Designing a minibinder against a GCN5-related N-acetyltransferase

The target was a GCN5-related N-acetyltransferase from Saccharophagus degradans. Its site comprised the N-terminal strand and neighbouring helices, strands and loops.

Target sequence: MPITVALEFFGENALFEHISSDRLDIRRIDIYDSKVIDGVLELLSVNVTMHLPYDWQDIDDIYKAKSWLEKRLVEGDVFSIYLTHSGELIGLLFLYKFENKSEECQVRVGYLISENYWGKGVGSELICSLLYELSKIHGVVSVVGGVSPDNIGSIKVLTKNGFQLMERVNDTEFYQYKF

The starting binder, 74 residues long: MTYEVEQLAPGRFRVKVDGRWKYIVDIAVEDVYVPVELFGEFVRRRKYSALIHTDEPISERMAYQVWREVIEAL

Here is the predicted structure of the unmutated complex.
Amino acid sequence: MPITVALEFFGENALFEHISSDRLDIRRIDIYDSKVIDGVLELLSVNVTMHLPYDWQDIDDIYKAKSWLEKRLVEGDVFSIYLTHSGELIGLLFLYKFENKSEECQVRVGYLISENYWGKGVGSELICSLLYELSKIHGVVSVVGGVSPDNIGSIKVLTKNGFQLMERVNDTEFYQYKF
Amino acid sequence: MTYEVEQLAPGRFRVKVDGRWKYIVDIAVEDVYVPVELFGEFVRRRKYSALIHTDEPISERMAYQVWREVIEAL
């Protein structure tokens, strides 16, 4: 019996498919892999999410995790961050492309790292590798990240990688790296 | 698995899987503006609407893969 399936997806040419660094393997997320969904559930602890938007909190079952990821994929590109050695999912990377009329692109970035890997240089390694890959892309002129002023660790990650405070809006500081 | 994509008409493709033509795909593309929760701003995104016609049941994973193969061929 003939079947017609209707689908809607977002995204076309991602800025990159994959980044490798010393400890990290960063790949486009596969939300149809149950091990990925399980890893995301473990990642989204209270400590990881407490300063994030309301809809990013209390993601405590597989249906909520998949639904939450689907919303993130509507907004932009989502990548899983794995430890190269073990294959363990330890984070997520979010990229959003903002283009102006002159075809210059600002990339906005968000990332989450498992609390078990805080204070181990993972954030710096991620950001450094991301900037290197983006430097190869014609038209990408800057990268912007938002961080709570209380998140001293993330601020240090950004400033050590050449980001400068661009503006403050309410409880968020925006840091920018210009290529 | 091996995939081959052939355009039959504007916006219409057929997809071969492991040597056999299995799917007809109609695809439409539009740019839409989407709010981004982390930044409170709208971003322009390319939205792909696809109809996959087949004689066999198709899983979500396979439907996604078929869509990816067609998009890469555009």

All structures and binding outcomes here came from computation, and none from experiment. Each design was built from and compared with the reference, the best design up to that point. Changes always refer to binder residues.

1. Leu38→Gly/Ser49→Lys was predicted to be severely damaging, and no reliable complex emerged. Binder Leu38 had rested against target Pro53, Trp56 and Tyr96, while Ser49 only grazed target Leu7 and Glu8. Glycine may have removed useful hydrophobic contact and loosened the loop, but the lysine could also have been responsible.

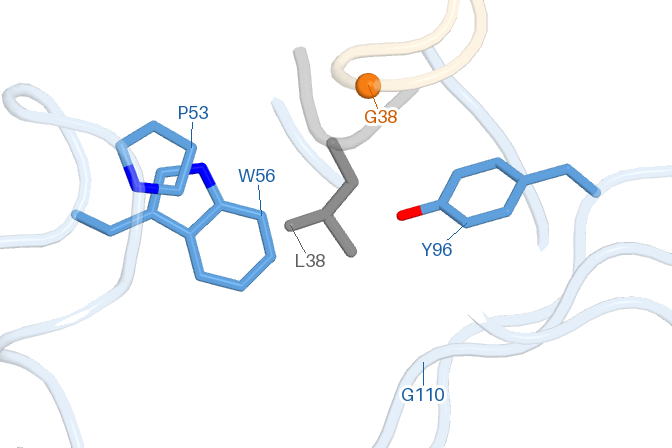
Leu38→Gly laid onto the earlier pose near target Pro53, Trp56 and Tyr96, with the old side chain gray, the new one orange and target residues blue. The close-ups each come from a single predicted structure, whose polar contacts are dashed; only those that persist from model to model count as bonds in the text.

2. Arg45→Tyr/Ala50→Phe was also predicted to be highly damaging, leaving the binder's placement uncertain. Binder Arg45 had lain against target Phe10 and hydrogen-bonded to the backbone of target Leu73, Val74 and Gly76. Tyrosine cannot reproduce arginine's fan of hydrogen-bond donors. Binder Ala50 had paired with target Leu7 through its backbone.

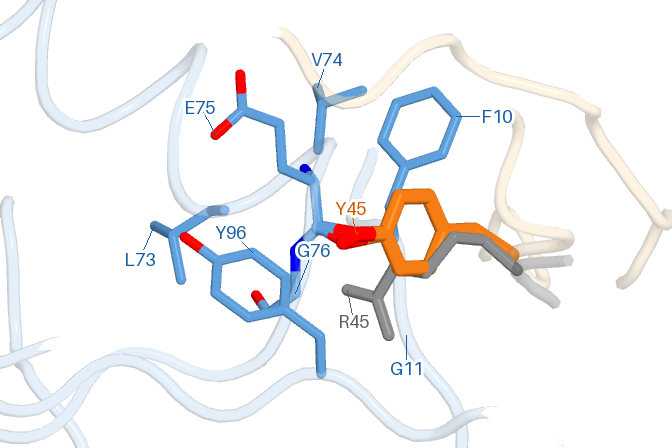
Arg45→Tyr near target Phe10, Leu73, Val74 and Gly76.

3. For Glu41→Leu/Arg45→Val, the prediction was severely damaging, again without a dependable pose. Binder Glu41 had touched target Phe98 and formed a salt bridge with target Arg108. Hydrophobic side chains could supply neither that bridge nor the hydrogen bonds of Arg45, so either loss might explain the result.

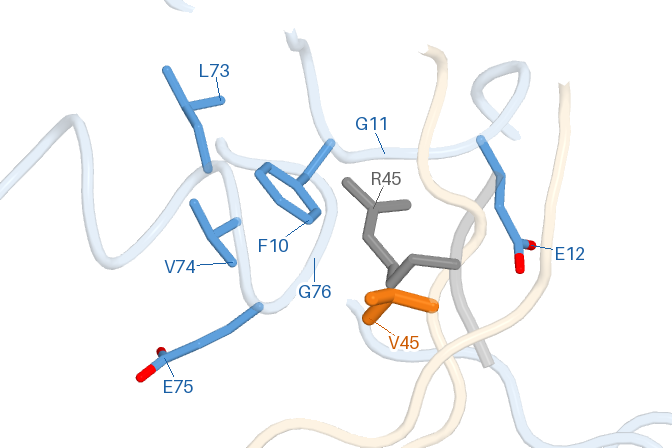
Arg45→Val near target Phe10 and Leu73 to Gly76.

4. Leu38→Ala/Phe39→Ile was predicted to be tolerated, and the reference stayed. In this binder loop, Ala38 only brushed target Trp56, while Ile39 kept contact with target Tyr96 and Arg108 and exchanged Phe174 for Phe98. Binder Glu37 lost its hydrogen bond to target Trp56. Apparently neither a large side chain at 38 nor a ring at 39 was essential.

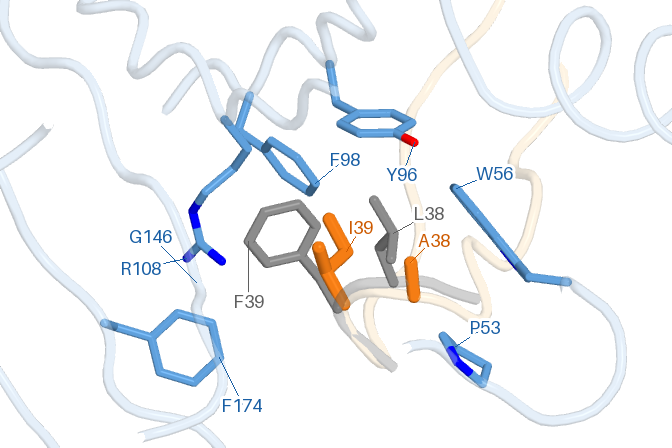
Leu38→Ala/Phe39→Ile among target Trp56, Tyr96, Phe98, Arg108 and Phe174.

5. With Phe39→Gln/Ile52→Val, the predicted effect was very damaging, and the complex could not be modelled with confidence. Polar glutamine plausibly suited the surface around target Tyr96 and Phe174 poorly. However, valine also shortened binder residue 52, which had touched target Leu7 while pairing with the backbone of target Val5.

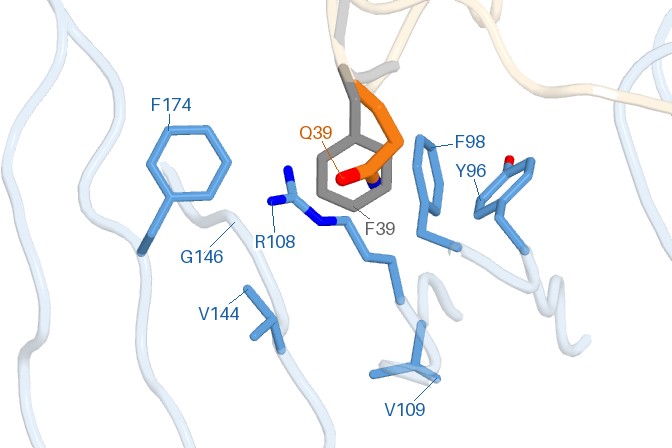
Phe39→Gln near target Tyr96, Arg108 and Phe174.

6. Asp55→Thr/Glu56→Arg was predicted to be tolerated, without displacing the reference. Both binder loop positions only skimmed the target's N-terminus before and after, although binder Pro57 gained contact with target Ile3. Such peripheral placement probably explains why removing negative charge and adding positive charge mattered so little.

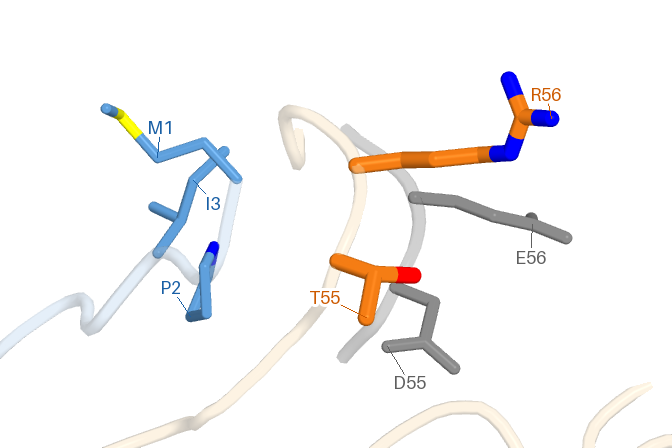
Asp55→Thr/Glu56→Arg beside target Met1, Pro2 and Ile3.

7. Glu37→Lys/Lys47→Asn was predicted to be strongly damaging. Binder Glu37 had sat near the like charges of target Asp55 and Glu75. Lysine gained a salt bridge to that aspartate but gave up the bridge to target Arg72 and the hydrogen bond to Trp56. Meanwhile, binder Asn47 offered target Glu8 a hydrogen bond in place of a salt bridge. Relieving the apparent repulsion seemingly did not repay these losses.

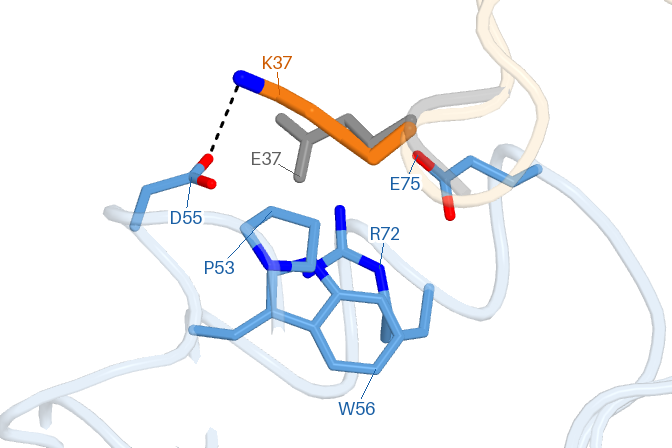
Glu37→Lys among target Asp55, Trp56, Arg72 and Glu75.

8. The prediction for Leu38→Met/Pro57→Glu was damaging, though less drastically so. Binder Met38 held target Trp56 but lost Pro53 and Tyr96, and binder Ile58 lost target Val5. Position 57 remained marginal to target Ile3. Since alanine at 38 had been tolerated in design 4, reduced contact there seemed an incomplete explanation, and losing proline's rigidity may have contributed.

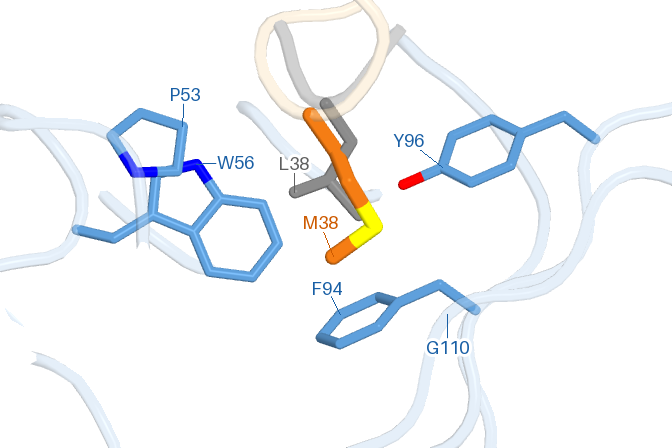
Leu38→Met near target Pro53, Trp56 and Tyr96.

9. Val36→Phe/Leu38→Val was predicted to be severely damaging and yielded no trustworthy pose. Binder Val36 had fitted against target Glu75 and Tyr96, where a phenyl ring may have been too bulky. Valine at 38, branched close to the backbone, might also have strained the binder's loop.

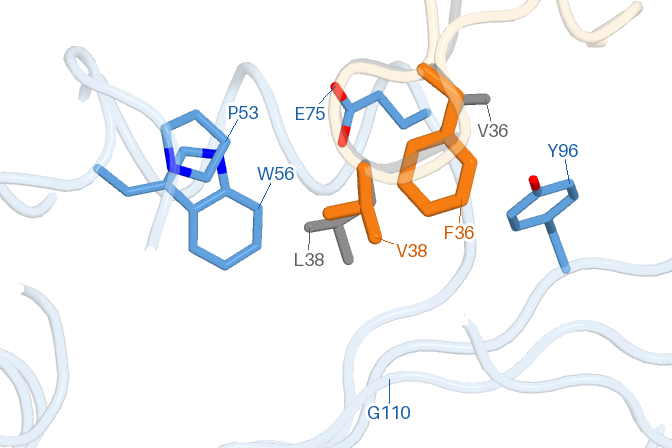
Val36→Phe/Leu38→Val near target Trp56, Glu75 and Tyr96.

10. Gln7→Lys/Ala28→Glu was predicted to be advantageous and became the reference. Neither binder strand position made steady contact with the target, before or after, and binder Ala63 lost its contact with target Leu7. The contacts did not explain the gain, and an effect on the binder's own fold was only a possibility.

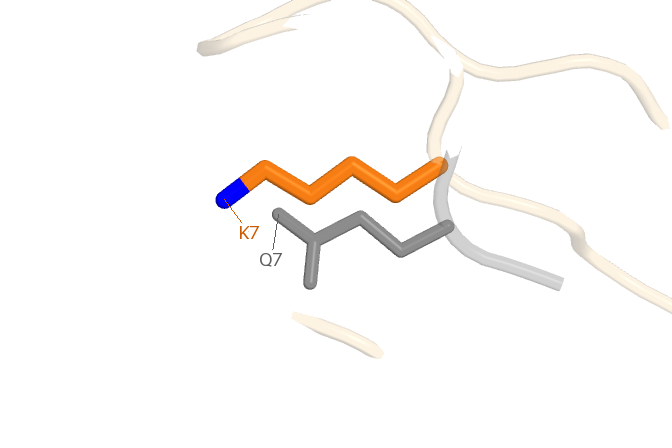
Gln7→Lys, with no target residue close enough to be drawn.

11. For Phe39→Leu/Lys47→Gln, a strongly damaging effect was predicted. Binder Leu39 touched target Tyr96, Phe98 and Arg108, just as the tolerated isoleucine had. Binder Gln47 stayed against target Phe10 but replaced the salt bridge to target Glu8 with a hydrogen bond. Together with design 7, this suggested that positive charge at 47 mattered, although neither design isolated it.

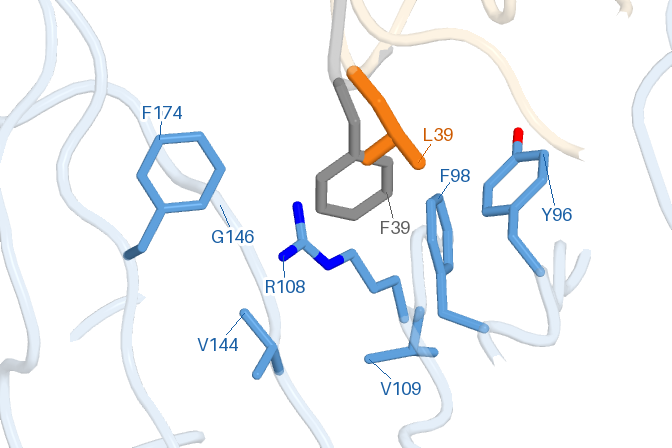
Phe39→Leu near target Tyr96, Phe98, Arg108 and Phe174.

12. Ala50→Phe/Tyr64→Asn was predicted to be highly damaging. Binder Phe50 kept its backbone pairing with target Leu7 and reached target Phe9, but Asn64 in the binder's helix lost Phe9, and binder Arg61 lost its packing against target Tyr32. The new ring may have crowded the helix, or asparagine may have covered this hydrophobic surface poorly.

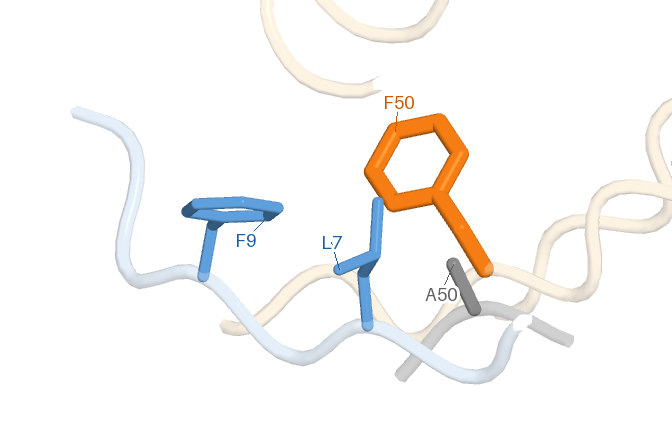
Ala50→Phe beside target Leu7 and Phe9.

13. Met1→Ser/Trp67→Leu was predicted to be advantageous, and both changes entered the reference. In the binder's helix, Trp67 had touched target Phe9, whereas Leu67 reached both Leu7 and Phe9. Binder Arg45 also gained a hydrogen bond to the backbone of target Phe10, though Ile58 lost target Val5. The smaller leucine may have seated the helix better. Binder position 1 made no lasting contact, but its contribution could not be excluded.

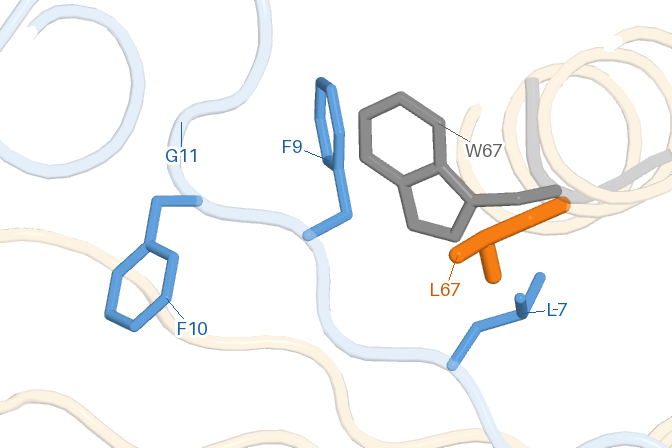
Trp67→Leu beside target Leu7 and Phe9.

14. Asp55→Asn/Pro57→Leu was predicted to be tolerated and was not carried forward. Old and new side chains alike made only glancing contact with target Met1, Pro2 and Ile3. Proline at 57 thus appeared dispensable, which weakened the rigidity explanation for design 8 and left its methionine or glutamate as the likelier cause.

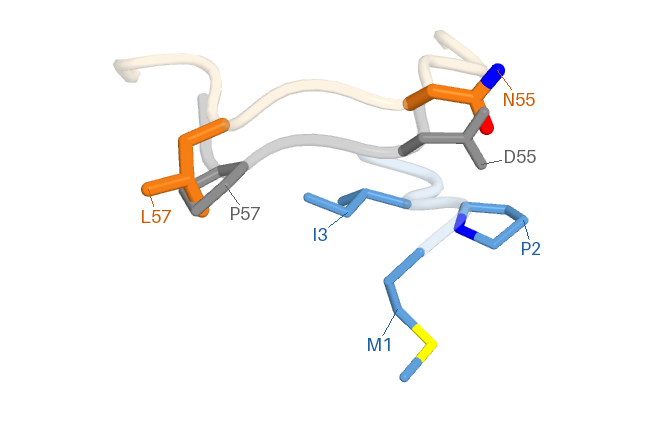
Asp55→Asn/Pro57→Leu beside target Met1, Pro2 and Ile3.

15. Glu37→Trp/Arg45→Asp gave a severely damaging prediction, with no credible placement of the binder. Tryptophan could not keep binder Glu37's salt bridge to target Arg72. Aspartate at 45 would probably have put negative charge near target Glu75 and the backbone oxygens that had accepted arginine's hydrogen bonds.

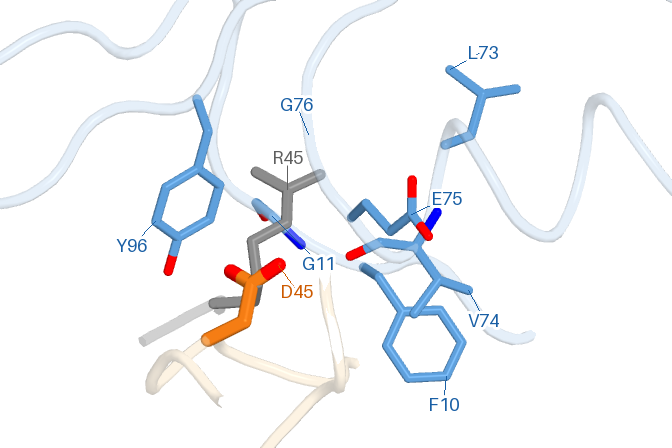
Arg45→Asp near target Phe10 and Leu73 to Gly76.

16. Arg45→Ser/Ala63→Phe was predicted to be very damaging, and no convincing complex formed. Serine was presumably too short to span the target backbone that binder Arg45 had engaged. Binder Ala63 lay against target Leu7 in the reference, so phenylalanine may also have pushed the helix away.

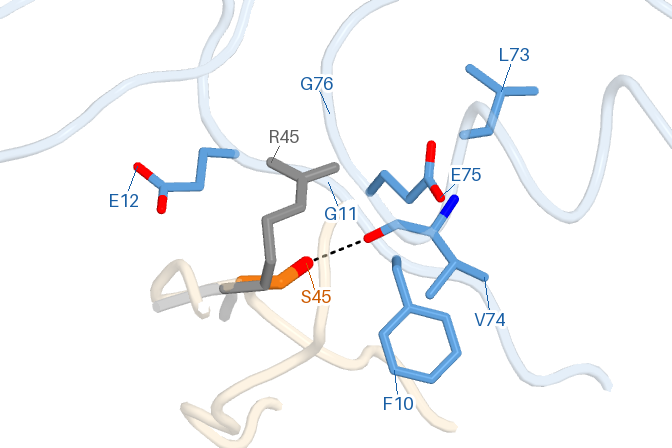
Arg45→Ser near target Phe10 and Leu73 to Gly76.

The best overall was design 13, carrying Met1→Ser/Gln7→Lys/Ala28→Glu/Trp67→Leu. It was predicted to be far better than the start, with a confidently modelled interface.

Final sequence: STYEVEKLAPGRFRVKVDGRWKYIVDIEVEDVYVPVELFGEFVRRRKYSALIHTDEPISERMAYQVLREVIEAL

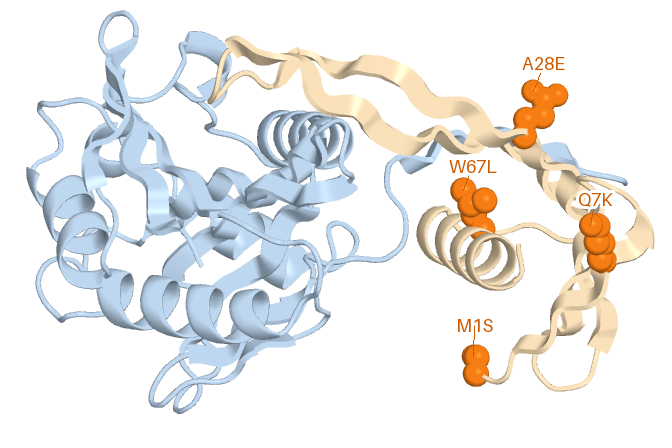
The final complex, with the target pale blue, the binder pale orange and side chains that differ from the start as orange spheres.

The predictions favored a binder that paired with the target's N-terminal strand through the backbone of residues 46, 48, 50, 52 and 54. Over target Leu7 and Phe9, they favored a hydrophobic helix face of Ala63, Tyr64 and Leu67, with small Ala50 nearby. Among binder polar residues, they favored Arg45 donating hydrogen bonds to the backbone of target Leu73 to Gly76, Lys47 facing target Glu8, and Glu37 facing target Arg72, with weaker evidence for Glu41 facing target Arg108. Near target Trp56 and Tyr96, the binder did well with Val36, leucine or alanine at 38, and phenylalanine or isoleucine at 39. Binder positions 55 to 57 appeared more forgiving.

The predictions argued against replacing Arg45, neutralizing Lys47, adding bulky rings at 36, 50 or 63, and making 39 polar. Because changes always came in pairs, each of these preferences remained an inference.